Side-chain replacements in a minibinder against a Glossina RRM domain

The binder covers the β-sheet face of an RRM domain-containing protein from Glossina, together with the loops around it. The sheet exposes two phenylalanines, and its surroundings are rich in lysine and arginine. The binder is a helical protein of 77 residues.

Target sequence: MITILEDASSEVADVSINNQSATSSDVDMLPCNTNKGNVEFTKEEPDPDTIKMFVGQVPKSWDEPKLRALFEQYGRIHTLNILRDKVTMMSRGCCFVTYYTRKAALKAQDALHNIKTLDGMHHPIQMKPADSENRN

Starting binder: QNNSFFMYLKRLKRLRREFWYYMMEIYTYMDENEIEDEELLNSLDEITEYFYENYEDIEIIEKLVIKLKKIYKELQQ

Co-folded model of the target and the binder:
Amino acid sequence: MITILEDASSEVADVSINNQSATSSDVDMLPCNTNKGNVEFTKEEPDPDTIKMFVGQVPKSWDEPKLRALFEQYGRIHTLNILRDKVTMMSRGCCFVTYYTRKAALKAQDALHNIKTLDGMHHPIQMKPADSENRN
Amino acid sequence: QNNSFFMYLKRLKRLRREFWYYMMEIYTYMDENEIEDEELLNSLDEITEYFYENYEDIEIIEKLVIKLKKIYKELQQ
Repeated sequence: MITILEDASSEVADVSINNQSATSSDVDMLPCNTNKGNVEFTKEEPDPDTIKMFVGQVPKSWDEPKLRALFEQYGRIHTLNILRDKVTMMSRGCCFVTYYTRKAALKAQDALHNIKTLDGMHHPIQMKPADSENRN
Repeated sequence: QNNSFFMYLKRLKRLRREFWYYMMEIYTYMDENEIEDEELLNSLDEITEYFYENYEDIEIIEKLVIKLKKIYKELQQ
């Protein structure tokens, strides 16, 4: 059961998600402050097939804005969480990031995993799917 | 004997991938189940430092992978 291999190739050819012709009218900007009322158009869920990614070998000095700037180059980010020591709040050098689309996640992995070594690090980023599908 | 050295390098690379596979599985499991075990996280930090201090040592890395497998199994009950 050597399940750790294989993210190597990307073949995803269809963008059918893109053609659902959503109800997106003036949704470019600006959500309201109180979101309960009617902000459904400003908060979209990530695509059902997106991939949550684990990222390691990130400098402990980098905060969320700096990491976001790195990851946003590859697509819109839904969630970014740095793993921190609960008492000192210092970063443990790793984080989870979820993009809105699977394509963005794979693009980021392809560009960063074992390729990019961030300033101050001696080894490249480790970026891999966090396989959270029921592996019972 | 060049084949032996090549096989050694392939095994080393495989163990390094396996190391990060189990690290990721443990972090993911803790995240999904909202497990806040700071001592475990501190141990994982130390294990990662030791991994990179011994990055070329197949015996040490193999022991670390075995240790991570045990941690993962115990975490799942």

At the start, the binder's first helix lies across target Phe54 and Phe96, while its second runs past target loop residues Lys86, Arg92, Gln57 and His123. All structures and outcomes here are computed predictions, not measurements, and real binding may differ. Each design makes one replacement in the incumbent, the best design so far.

1. Taken alone, glutamate in place of Asp45, in the binder's second helix, is predicted to bind the target more tightly than the starting design. Aspartate forms a salt bridge with target Arg92. In a shifted pose, glutamate keeps that bridge, packs against the arginine and also pairs with target Lys60. The extra methylene probably lets one carboxylate reach both basic residues. This design becomes the incumbent.

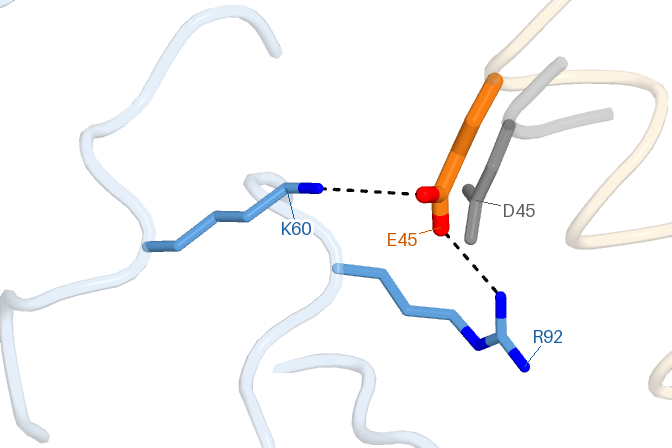
Glutamate in place of Asp45 beside target Lys60 and Arg92, with the old side chain gray, the new one orange and target residues blue. These views use one predicted model apiece and draw its polar contacts as dashes; a bond that most other predictions lack is treated as absent in the text.

2. With tryptophan in place of Tyr27, in the binder's first helix, predicted binding falls sharply. Tyrosine rests against target Phe54, Leu83 and Cys94, whereas tryptophan meets target Leu83 and Arg92. The binder moves, and its losses include the salt bridge from Asp31 to target Lys52. The larger ring seems unable to take the tyrosine's seat on the sheet, and Tyr27 stays.

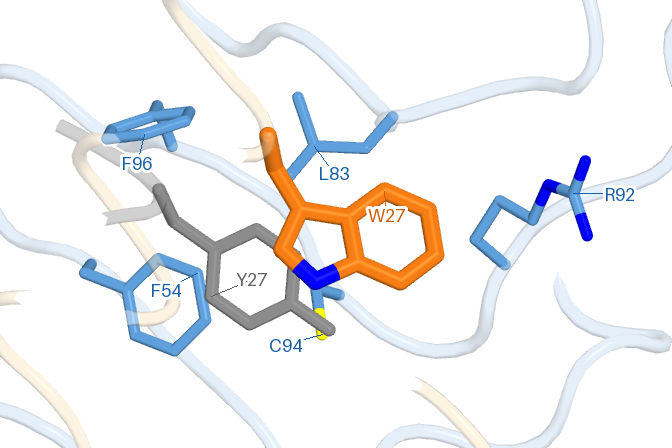
Tryptophan in place of Tyr27, with target Phe54, Leu83, Arg92, Cys94 and Phe96.

3. The modelled interaction of the design with valine in place of Asp31 loses strength against the incumbent. This first-helix position still touches target Phe96, but valine cannot form the salt bridge to target Lys52. The missing charge pair is a likely cause, though the pose also shifts and binder Glu38 and Glu45 lose some packing. Asp31 is retained.

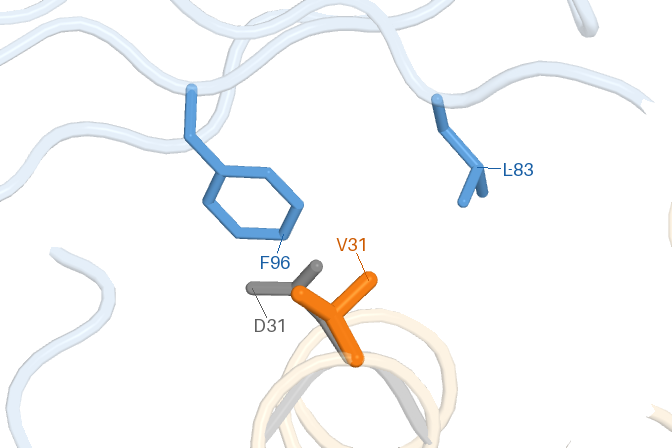
Valine in place of Asp31 near target Leu83 and Phe96, with the old binder laid onto the new pose.

4. I'd call glutamine in place of Leu41, in the binder's second helix, neutral for predicted binding. Both side chains lie against target Arg92. As the pose adjusts, binder Tyr27, Thr28 and Asp31 find new packing partners, while Asp31 loses its bridge to target Lys52 and Thr28 leaves target Ala130. These changes may roughly cancel, and the incumbent keeps leucine.

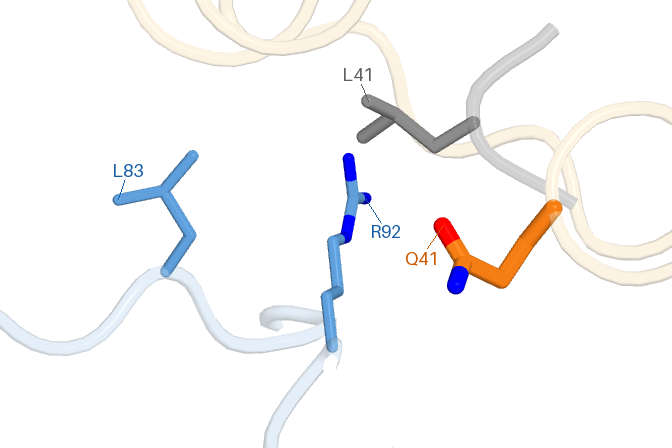
Glutamine in place of Leu41, with target Leu83 and Arg92.

5. Introducing arginine in place of Thr48 into the binder's second helix increases its computed affinity. Threonine only grazes target Gln57, while arginine hydrogen-bonds to the backbone of target Arg92. The altered pose also brings binder Thr28 onto target Phe54 and binder Glu32 to target Ser132. Together these gains appear to outweigh placing a positive charge near target Lys60. Arg48 joins Glu45 in the incumbent.

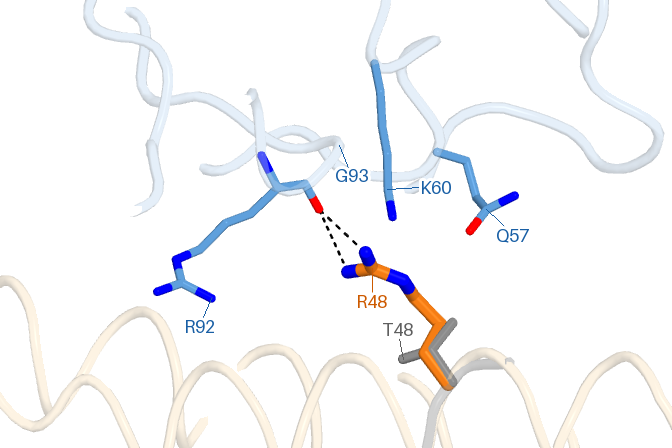
Arginine in place of Thr48 near target Gln57, Lys60, Arg92 and Gly93, with the old binder laid onto the new pose.

6. Given methionine in place of Tyr55, in a binder loop, expected binding drops. Either residue contacts target His123, so the contacts alone do not explain the result. A flat aromatic ring may suit the histidine better than a flexible chain does. Tyr55 stays.

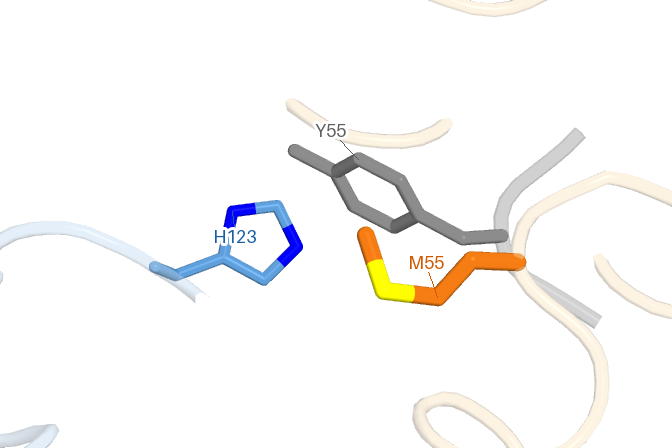
Methionine in place of Tyr55, with target His123.

7. On its own, tyrosine in place of Glu38, in the binder's second helix, is predicted to bind far less tightly than the incumbent. Although close to the target's acidic Asp85, glutamate forms a salt bridge with target Arg92 and both packs against target Lys86 and hydrogen-bonds to its backbone. Tyrosine keeps only the packing. Losing the polar links probably loosens the hold on this target loop, and the replacement is dropped.

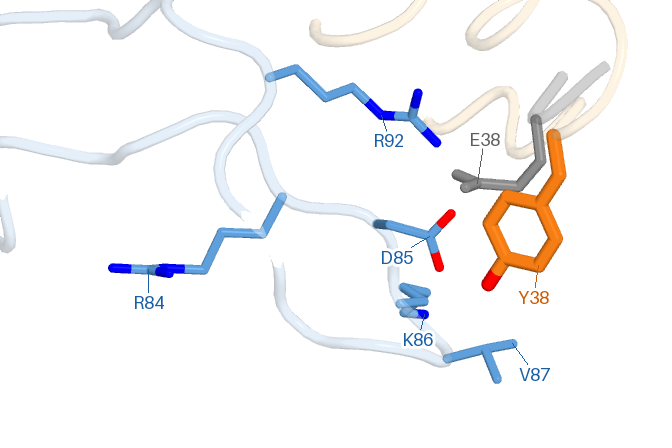
Tyrosine in place of Glu38, with target Arg84, Asp85, Lys86, Val87 and Arg92.

8. With lysine in place of Asp37, in the loop between the binder's first two helices, modelled binding falls steeply. Neither residue has a lasting contact with the target, so direct contacts offer no explanation. The pose shifts, and binder Glu32 loses its hydrogen bonds to target Ser132. Reversing the charge might weaken attraction to this basic surface or unsettle the start of the second helix. Asp37 stays.

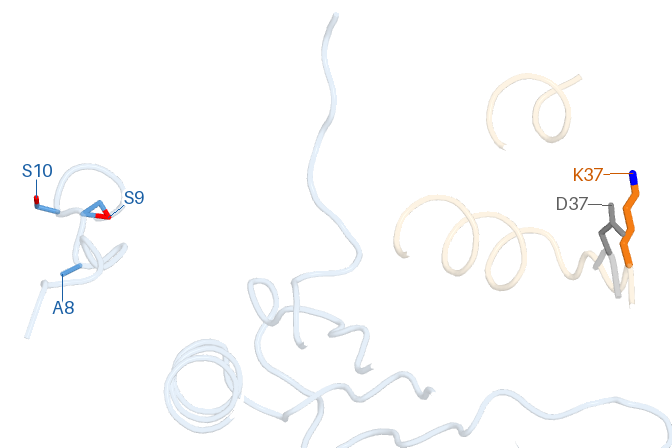
Lysine in place of Asp37, with target Ala8, Ser9 and Ser10.

9. The predicted interaction of the design with histidine in place of Trp20 is much weaker than the incumbent's. From the first helix, tryptophan lies against target Gln57 and Gln126. Histidine hydrogen-bonds to target Gln126 and packs against it and target Lys128, but leaves Gln57 as the binder moves. The new bond apparently cannot make up for the broad indole surface. Trp20 is kept.

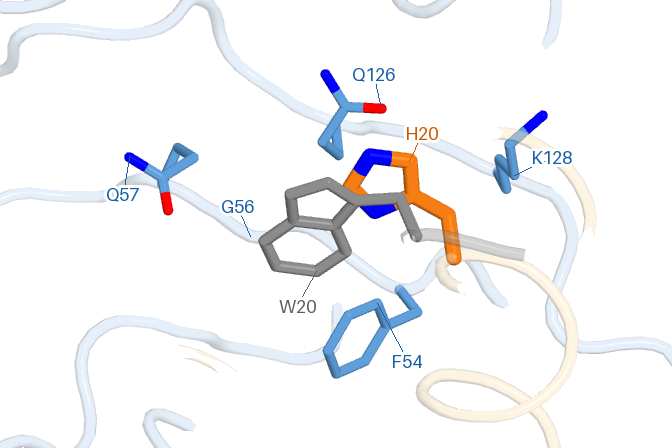
Histidine in place of Trp20, with target Phe54, Gly56, Gln57, Gln126 and Lys128.

10. Putting isoleucine in place of Glu38 greatly decreases the binder's computed affinity. Isoleucine only brushes target Asp85 and Arg92, giving up the salt bridge to Arg92 and the contacts with target Lys86. An aromatic and a branched aliphatic residue both fare badly here, which suggests that the carboxylate is what matters. Glu38 stays.

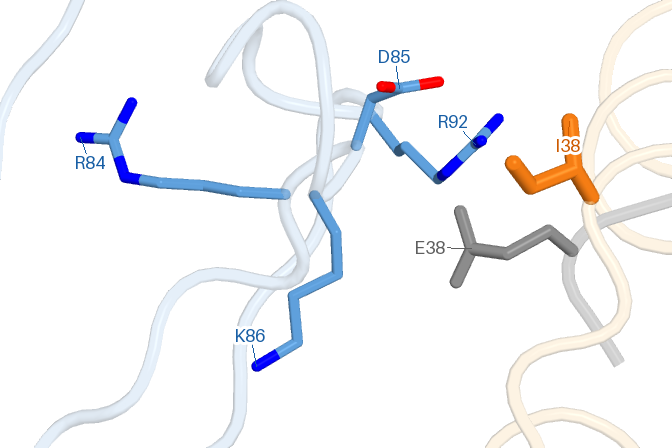
Isoleucine in place of Glu38, with target Arg84, Asp85, Lys86 and Arg92.

11. I'd call tyrosine in place of Leu41 a loss for predicted binding. The ring still meets target Arg92, but binder Thr28 slides from target Phe54 to Phe96, and binder Glu32 loses its hydrogen bonds to target Ser132. Since glutamine is tolerated here, bulk is a likelier problem than polarity. The incumbent is unchanged.

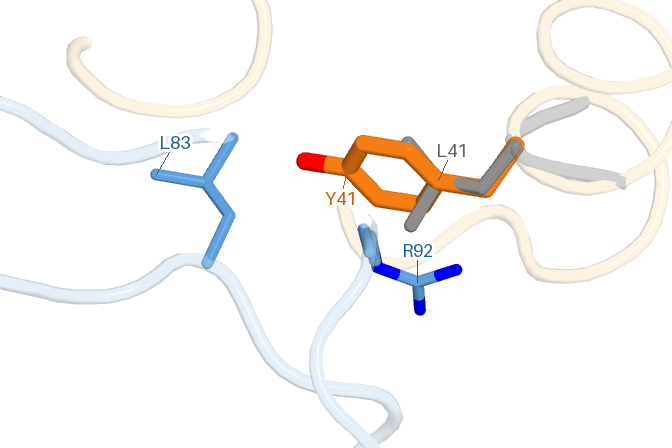
Tyrosine in place of Leu41 near target Leu83 and Arg92, with the old binder laid onto the new pose.

12. Given valine in place of Met24, in the binder's first helix, expected binding rises. Both residues pack against target Phe54 and Lys128, so the contacts do not reveal why; perhaps the compact, less flexible valine fits the sheet more readily. Binder Thr28 leaves target Phe54 and the Glu32 hydrogen bonds to target Ser132 disappear, so similar losses are unlikely to explain the earlier setbacks by themselves. Val24 is carried forward with Glu45 and Arg48.

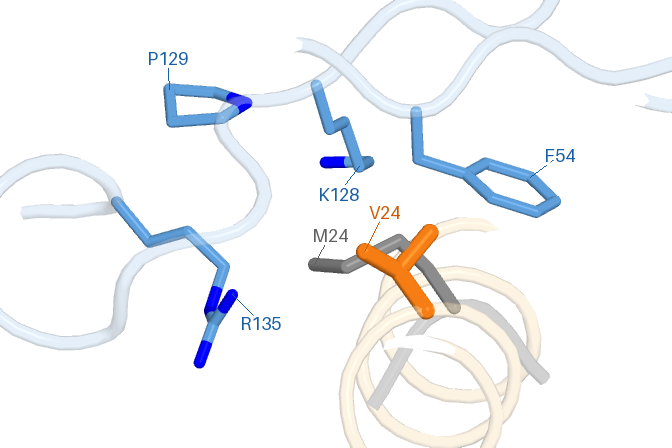
Valine in place of Met24, with target Phe54, Lys128, Pro129 and Arg135.

13. Taken alone, proline in place of Glu32 is predicted to bind much less tightly than the incumbent. Glutamate now only skims target Ala130 and Asp131, and proline makes no stable contact, so little is lost directly. Proline lacks a backbone amide hydrogen and probably destabilizes this end of the binder's first helix, next to Asp31. Glu32 stays.

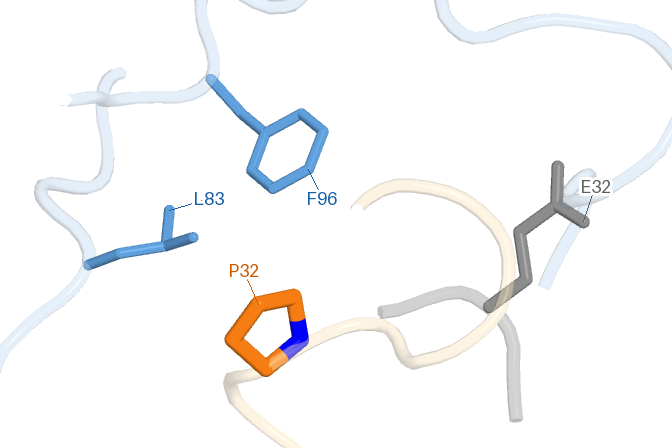
Proline in place of Glu32, with target Leu83 and Phe96 and the old binder laid onto the new pose.

14. With arginine in place of Leu41, modelled binding falls a long way. The new side chain still packs against target Arg92, but sets a positive charge beside it, and the pose shifts. Repulsion would explain why arginine fares so much worse than uncharged glutamine. Leu41 is retained.

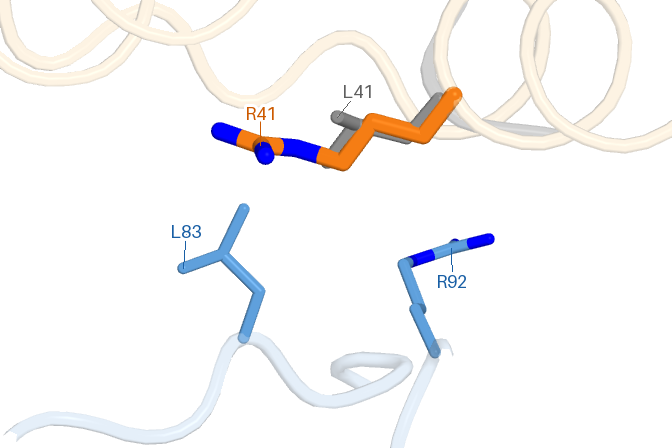
Arginine in place of Leu41, with target Leu83 and Arg92.

15. The computed interaction of the design with asparagine in place of Gln1 keeps about the strength of the incumbent. Neither amide makes a persistent contact with the target from the binder's amino terminus, so shortening the side chain plausibly matters little. The replacement is not carried forward.

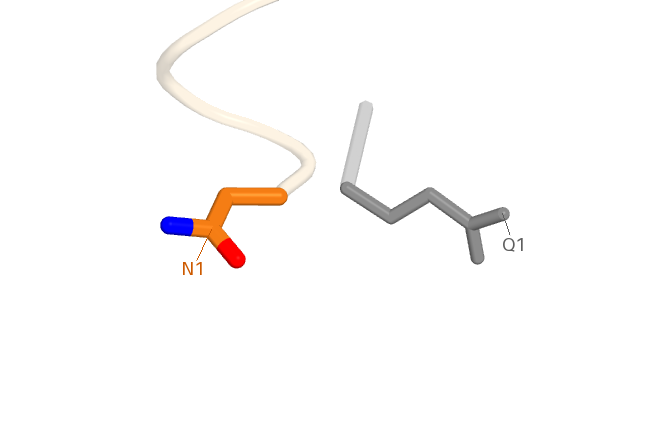
Asparagine in place of Gln1, with the old binder laid onto the new pose and no target residue close enough to draw.

16. Introducing tyrosine in place of Glu45 decreases the binder's predicted affinity. Glutamate forms salt bridges with target Lys60 and Arg92, whereas tyrosine merely rests against Lys60. Together with the aspartate comparison, this suggests that the position needs both negative charge and reach. Glu45 stays.

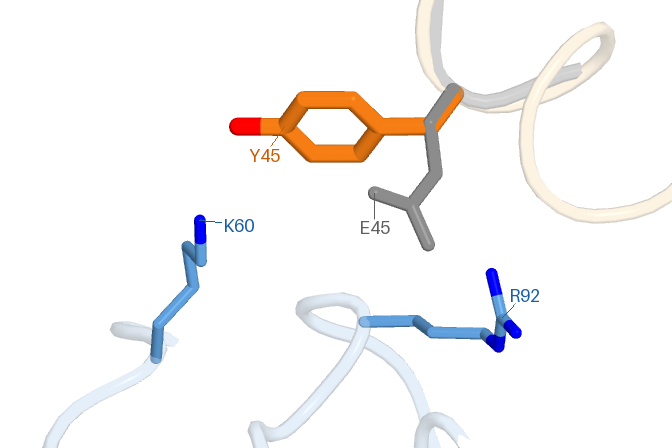
Tyrosine in place of Glu45, with target Lys60 and Arg92.

17. I'd call tyrosine in place of Asp31 a step down in predicted binding. Tyrosine keeps contact with target Phe96 and adds packing and a hydrogen bond to target Asn81, but gives up the bridge to target Lys52. Binder Glu32 takes over that lysine, while binder Tyr55 loses target His123. As with valine, the result suggests that a small acid suits position 31, although the distant loss may contribute. Asp31 is kept.

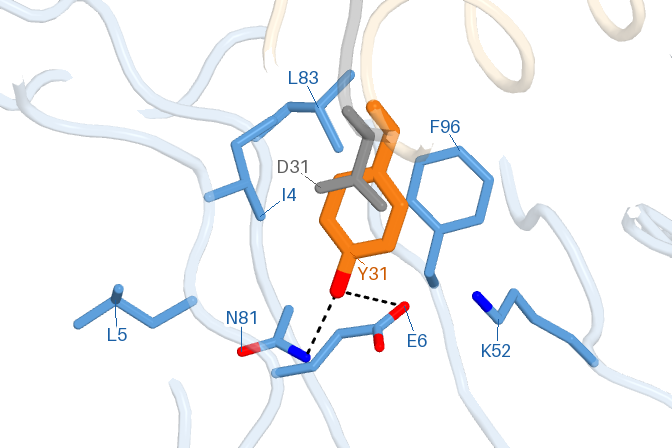
Tyrosine in place of Asp31, with target residues including Lys52, Asn81, Leu83 and Phe96.

The best design carries valine in place of Met24, glutamate in place of Asp45 and arginine in place of Thr48. It is predicted to bind far better than the start, and its interface is modelled with confidence.

Final binder: QNNSFFMYLKRLKRLRREFWYYMVEIYTYMDENEIEDEELLNSLEEIREYFYENYEDIEIIEKLVIKLKKIYKELQQ

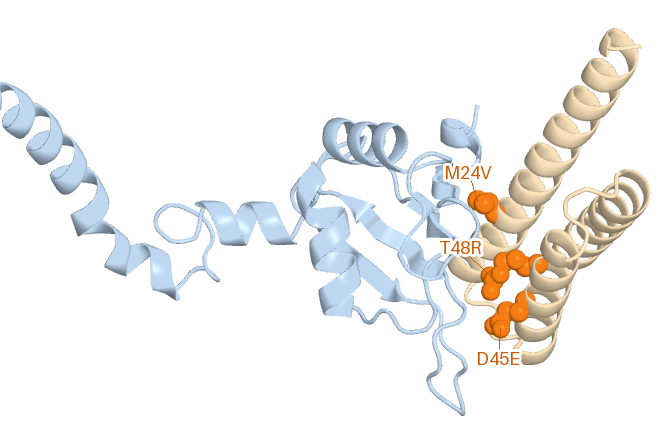
The final complex, with the target pale blue, the binder pale orange and the side chains that differ from the start as orange spheres.

Over the target's sheet, the predictions favor well-sized packing residues on the binder's first helix. Broad Trp20 covers target Phe54, Gln57 and Gln126, compact Val24 sits on target Phe54 and Lys128, and Tyr27 meets target Phe54 and Leu83. At the edges, they favor a small acid at binder position 31 for target Lys52 and an aromatic ring at 55 for target His123.

Along the binder's second helix, they favor side chains that complement target Arg92 and the nearby lysines: glutamates at 38 and 45, an uncharged residue of moderate size at 41, and arginine at 48, where it can reach the target backbone. They disfavor removing the binder's acids at 31, 38 or 45, adding positive charge at 37 or 41, adding bulk at 27 or 41, shrinking the ring at 20, and placing proline at 32.